# Fitting a minibinder to a polyhydroxyalkanoic acid system protein

We begin on a mostly greasy patch of a polyhydroxyalkanoic acid system protein from Pseudobdellovibrionaceae. Helices and loops bring leucines and prolines together here, with polar groups around them, and this is the surface our 93-residue minibinder covers.

The target: MPKVTIDHKSTLSPQDAFAKIKTFFESDQDIRRLDPNLTCSFVEAQLRGKATGKQFKADISVSGVGAGSLVNVVVDLPLLLTPLKGKIQETIQKKLSKYVT

The starting binder: DFFTKEFKEQREFMFEFFSDDNVKFDKSEIAKKYKISLKILKKIFYLYFDFVLYVNNTGKYDISLEDFLEEIEGLSKKTAKKYAKLIIKIFFQ

The binder's first helix lays phenylalanines against target Leu34, Leu84 and their neighbours. Its third helix covers target Leu80 and reaches Gln55, while its tail meets target Pro83.

Every structure and binding effect here is computed, and none is measured in a laboratory. Each step is compared with the best design so far, which we call the parent.

## F92V

For F92V, the model predicts greatly impaired binding. In the parent, Phe92 extends from the binder's tail onto target Leu80 and Pro83. With valine, no reliable pose emerges, perhaps because the shorter side chain cannot span that gap.

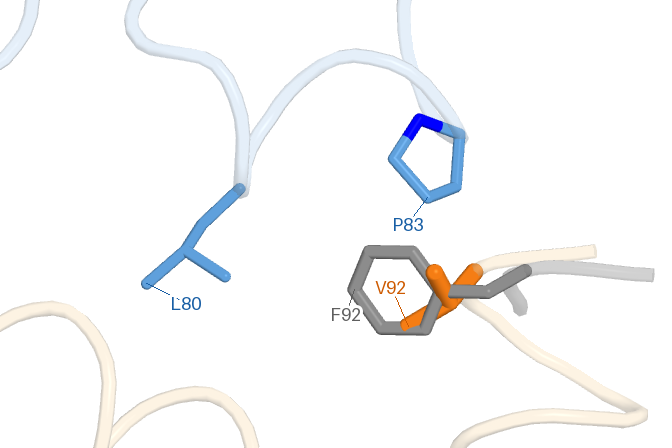
F92V on the parent's pose, with the old side chain gray, the new one orange, and target Leu80 and Pro83 blue. Throughout, dashed lines are the polar contacts of just the one model drawn; the discussion ignores those that don't recur across predictions.

## N56G

With N56G, predicted binding improves over the parent. Asn56, in the binder's third helix, hydrogen-bonds to target Gln55 and rests against Pro78, whereas glycine only grazes target Lys54 and Gln55. Losing contacts doesn't explain a gain, though glycine might relieve crowding or backbone strain. We carry N56G forward.

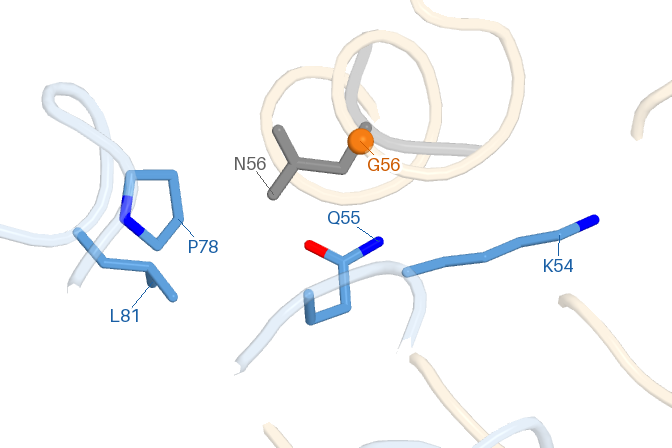
N56G beside target Lys54, Gln55, Pro78 and Leu81.

## D21P, K24E, L53M and F92Q

What these substitutions do, basically, is sharply reduce predicted binding. The binder's loop residues Asp21 and Lys24 only skim the target, while its Leu53 meets target Gln55 and its Phe92 covers target Leu80 and Pro83. The variant cannot be placed confidently. Losing the Phe92 ring is a plausible cause, but it isn't isolated here.

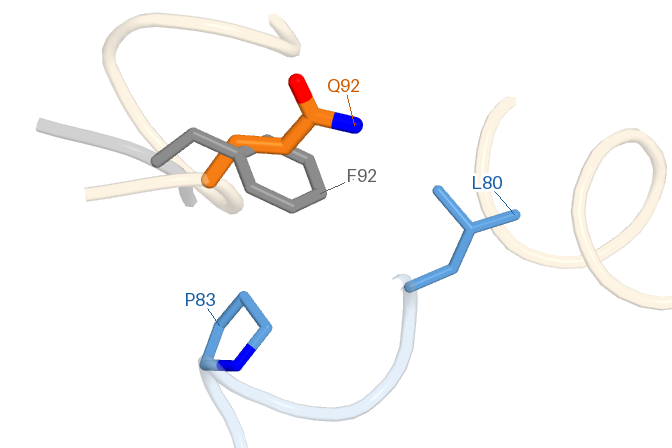
F92Q on the parent's pose, with target Leu80 and Pro83.

## L38K

Binding under L38K is predicted to be roughly preserved. Neither leucine nor lysine at this third-helix position keeps a contact with the target. Elsewhere, binder Phe25 slips off target Leu84 at little apparent cost. We keep the parent.

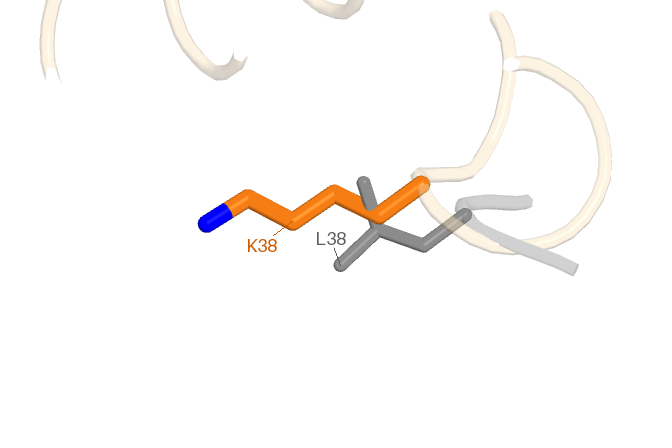
L38K, with no target residue close enough to draw.

## Y48L

The model's output for Y48L is severely impaired binding. Tyr48, in the binder's third helix, hydrogen-bonds to the backbone of target Leu80. Leucine remains hydrophobic but has neither ring nor hydroxyl, which may be why the pose becomes uncertain.

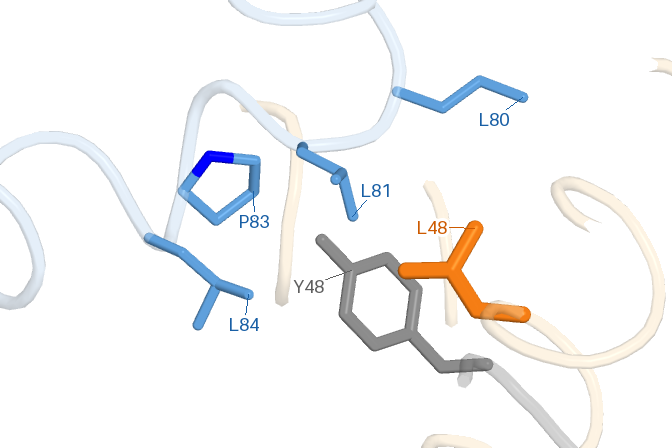
Y48L with target Leu80, Leu81, Pro83 and Leu84.

## Y48A

With Y48A, computed binding deteriorates steeply versus the parent. Alanine also gives up the bond to target Leu80, and no convincing complex forms. Since both large and small nonpolar replacements suffer, the site probably depends on tyrosine's hydroxyl, its ring, or both.

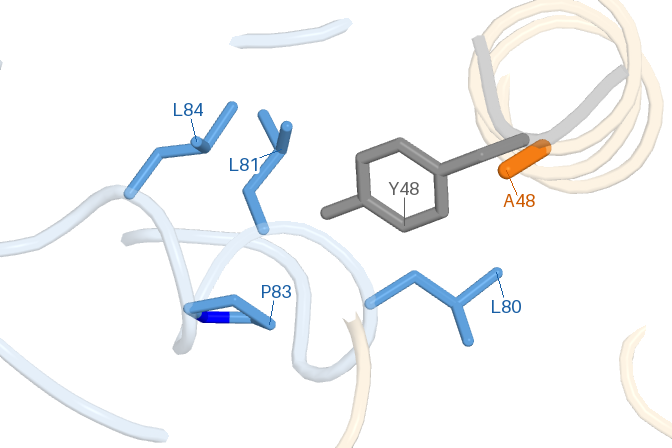
Y48A on the parent's pose, near target Leu80, Leu81, Pro83 and Leu84.

## Q10W

What Q10W does is greatly reduce modelled binding. Gln10, in the binder's first helix, hydrogen-bonds to the backbone of target Leu34 and leans on Pro36. Tryptophan instead meets target Pro83, with the binder in a different pose, suggesting that the bulky ring doesn't suit the original site.

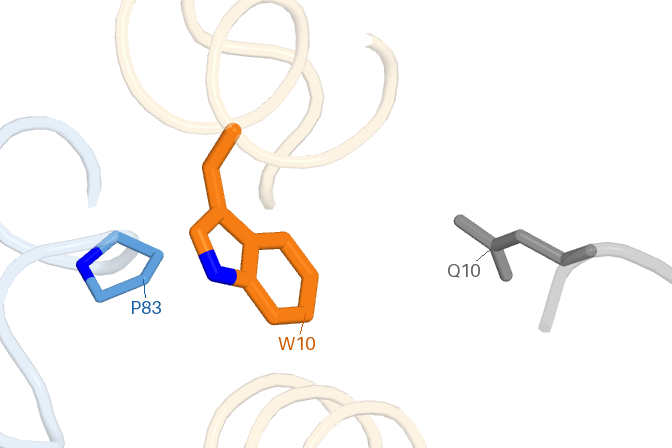
Q10W near target Pro83, with the parent laid onto the new pose.

## N57D

Binding under N57D is predicted to be heavily impaired. Asn57, in the binder's third helix, hydrogen-bonds to target Gln55. Aspartate has almost the same shape, yet yields no dependable pose. The likely trouble is its negative charge or the loss of the amide's hydrogen-bond donor.

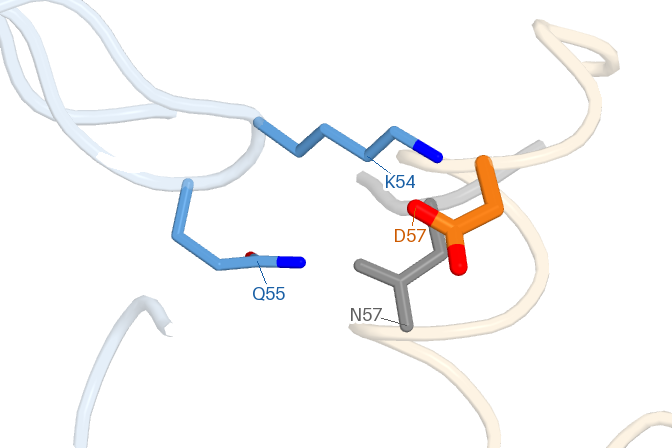
N57D on the parent's pose, with target Lys54 and Gln55.

## Q10K

For Q10K, the model returns much weaker binding. Glutamine's hold on target Leu34 and Pro36 gives way to an unsettled pose. Flexible lysine fares poorly, as rigid tryptophan does, so the neutral amide and its reach seem to matter.

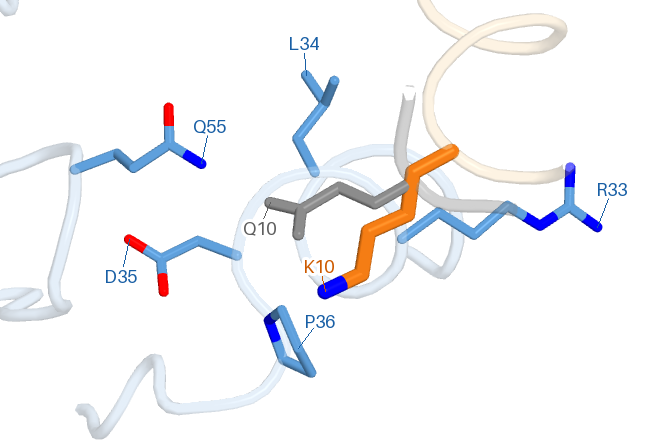
Q10K with target Arg33, Leu34, Asp35, Pro36 and Gln55.

## F49Y

With F49Y, predicted binding falls far below the parent's. Phe49, in the binder's third helix, sits against target Leu84, and adding just a hydroxyl leaves the docking uncertain. Burying a polar group without a partner is costly, and that may be happening here.

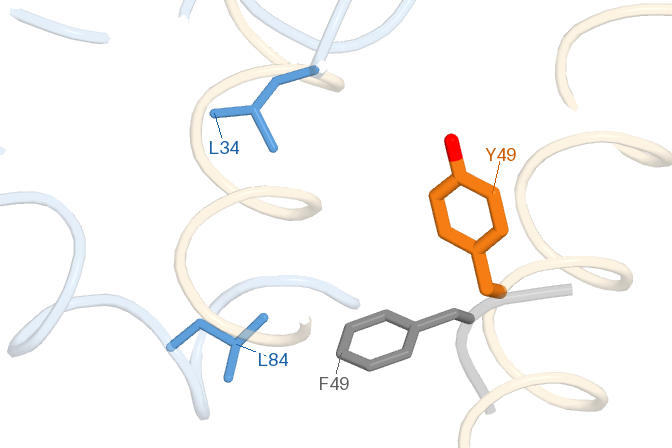
F49Y on the parent's pose, with target Leu34 and Leu84.

## Y61E

What Y61E does, basically, is leave predicted binding as it was. This binder loop position has no lasting target contact as tyrosine or glutamate, which may explain its tolerance. Binder Phe25 again loses touch with target Leu84. The parent stays.

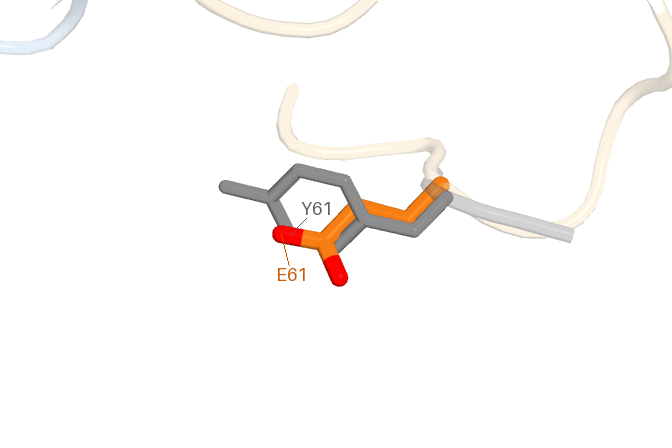
Y61E, with no target residue within drawing range.

## D20K

Binding under D20K is predicted to improve. Asp20, in a binder loop, has no stable target contact, but Lys20 makes a backbone hydrogen bond to target Lys87. Binder Gln10 also settles against target Leu34, and binder Met14 and Phe18 reach target Leu81. Because the bond uses the backbone, lysine may help indirectly, perhaps by reseating the loop. D20K joins the parent.

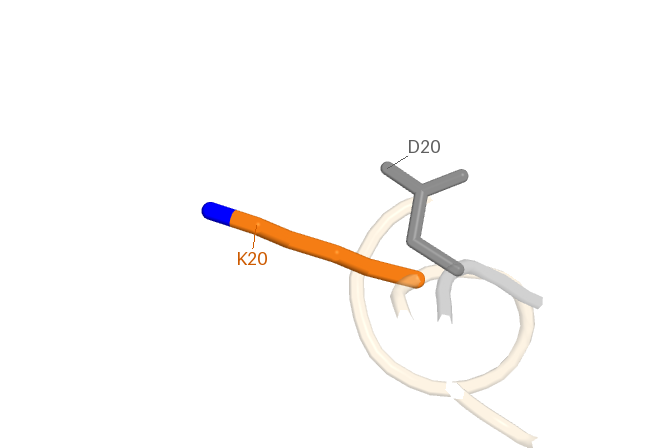
D20K, with no target residue near enough to be drawn.

## F18P, Y48I, V52L and F91M

The model's output for this set is greatly impaired binding. Binder Phe18, Tyr48 and Val52 together cover target Leu80, Leu81 and Leu84, while binder Phe91 brushes target Pro83. No trustworthy pose remains. Losing Tyr48 is already costly alone, and proline could distort the first helix, but we can't apportion the blame.

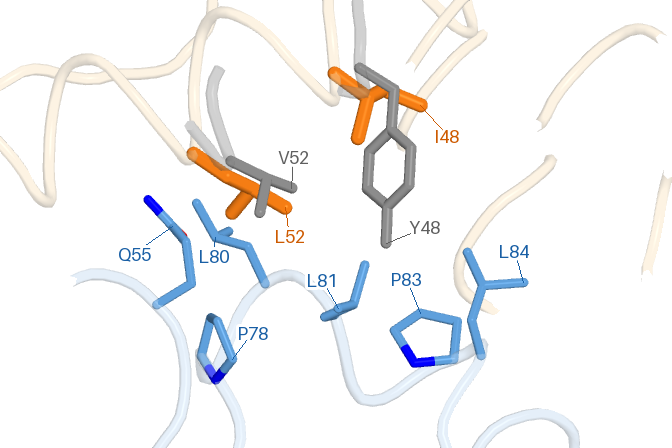
V52L and Y48I on the parent's pose, with target residues including Leu80, Leu81 and Leu84.

## N57Q

With N57Q, computed binding holds about steady versus the parent. The longer amide trades a hydrogen bond to target Gln55 for packing against target Lys54. Set beside N57D, this suggests that staying neutral matters more than that particular bond. We retain Asn57.

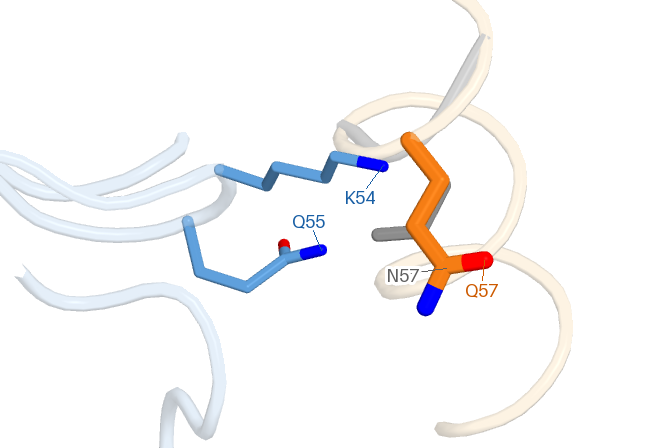
N57Q beside target Lys54 and Gln55.

## E6P

What E6P does is cut predicted binding drastically. Binder Glu6 has no persistent target contact, so contacts don't explain why the pose becomes unreliable. Proline may disturb the first helix, which presents Gln10 about a turn later.

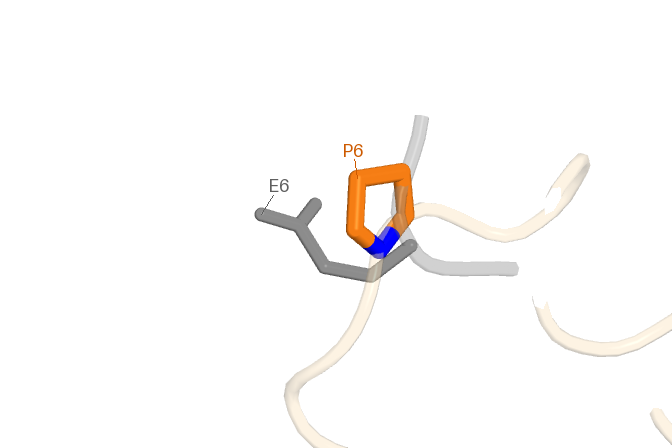
E6P on the parent's pose, with no target residue close enough to show.

## F13A, Y61E, K85R and F91L

Binding under these substitutions is predicted to be improved. In the binder's first helix, Phe13 touches target Asp30, Arg33 and Leu34; alanine keeps only Arg33. In its fifth helix, Leu91 nestles against target Pro83, which phenylalanine only grazes. Binder positions 61 and 85 stay out of steady contact.

Meanwhile, binder Met14 moves from target Leu81 to Leu34, Gln55 and Phe56, and binder Phe18 releases target Leu81 and Lys87. This repacking may be the benefit, though no single substitution can claim it. All four go forward.

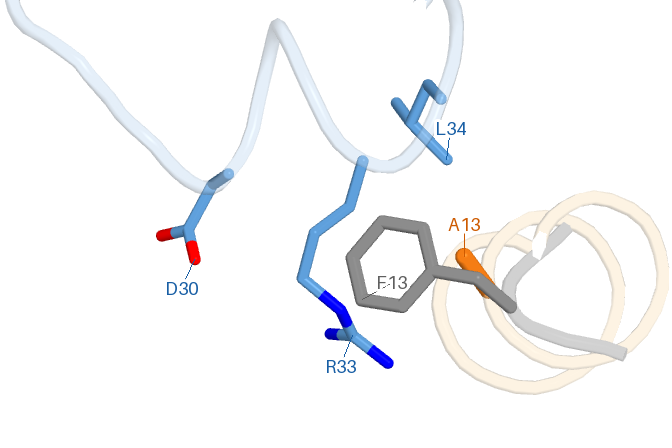
F13A with target Asp30, Arg33 and Leu34.

## K20Q, F25H, L91F and F92M

For this combination, the model gives strongly impaired binding. Binder Gln20 lacks the backbone bond to target Lys87, and binder His25 comes away from target Pro83. The binder's Phe91 and Met92 only skim target Pro83 and Leu80, respectively, where their predecessors sit snugly. Binder Met14 and Phe17 lose contacts too, so the damage looks distributed.

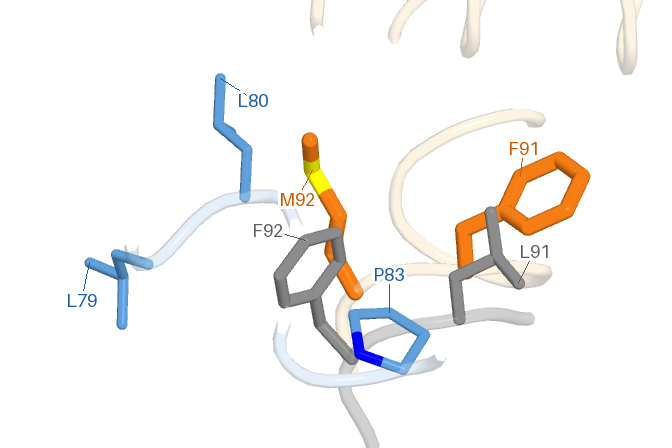
F92M and L91F with target Leu79, Leu80 and Pro83.

## F17E, F49Y, G56L and F92R

With these substitutions, expected binding deteriorates sharply versus the parent, and no credible pose appears. Binder Phe17 lies among target Leu34, Leu84 and Ile88, and binder Phe92 covers target Leu80 and Pro83; charges probably suit neither site. F49Y is costly alone, and G56L adds bulk near target Gln55, so several causes are possible.

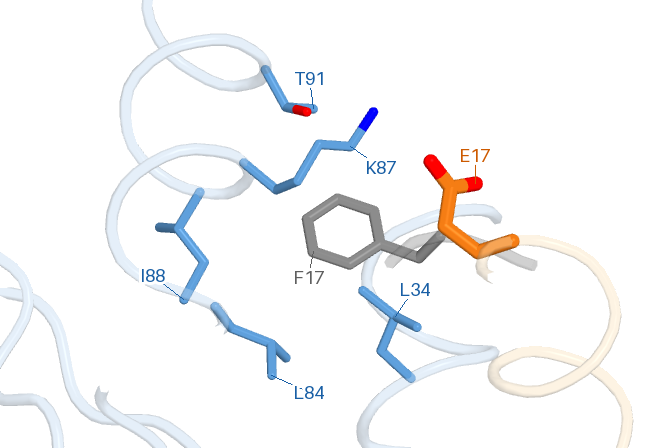
F17E on the parent's pose, with target Leu34, Leu84, Lys87, Ile88 and Thr91.

## What this target wants

The best design carries F13A, D20K, N56G, Y61E, K85R and F91L. It is predicted to bind far better than the start, with a confidently modelled interface.

Its sequence: DFFTKEFKEQREAMFEFFSKDNVKFDKSEIAKKYKISLKILKKIFYLYFDFVLYVGNTGKEDISLEDFLEEIEGLSKKTAKKYARLIIKILFQ

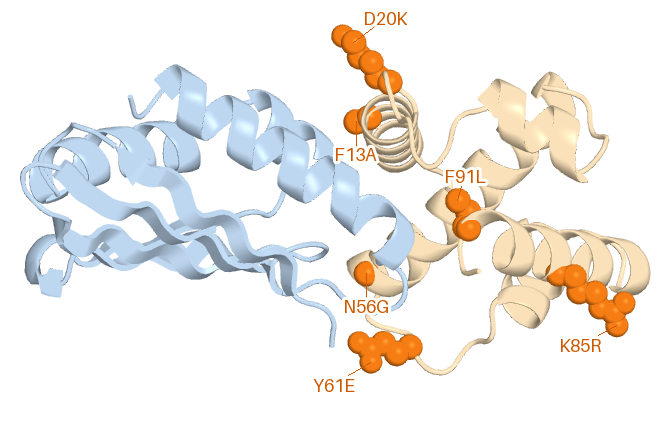
The final complex, with the target pale blue, the binder pale orange, and side chains that differ from the start as orange spheres.

The predictions favor a hydrophobic centre: binder Phe17, Phe18 and Phe49 around target Leu84, binder Met14 against target Leu34, and binder Val52, Leu91 and Phe92 over the target's Leu80 to Pro83 stretch. Among these, single substitutions support phenylalanine at 49 and 92; the rest rely on contacts and grouped changes.

They also favor binder Gln10 and Tyr48, which hydrogen-bond to the target's backbone. Around the edge, they prefer a binder with lysine at 20, glycine at 56 and a neutral amide at 57. Alanine at 13 and leucine at 91 are favored only as part of a group.

What they discourage is polar or charged replacements for the binder's central phenylalanines, a negative charge at 57, and proline in the first helix, even at a position that makes no steady contact with the target.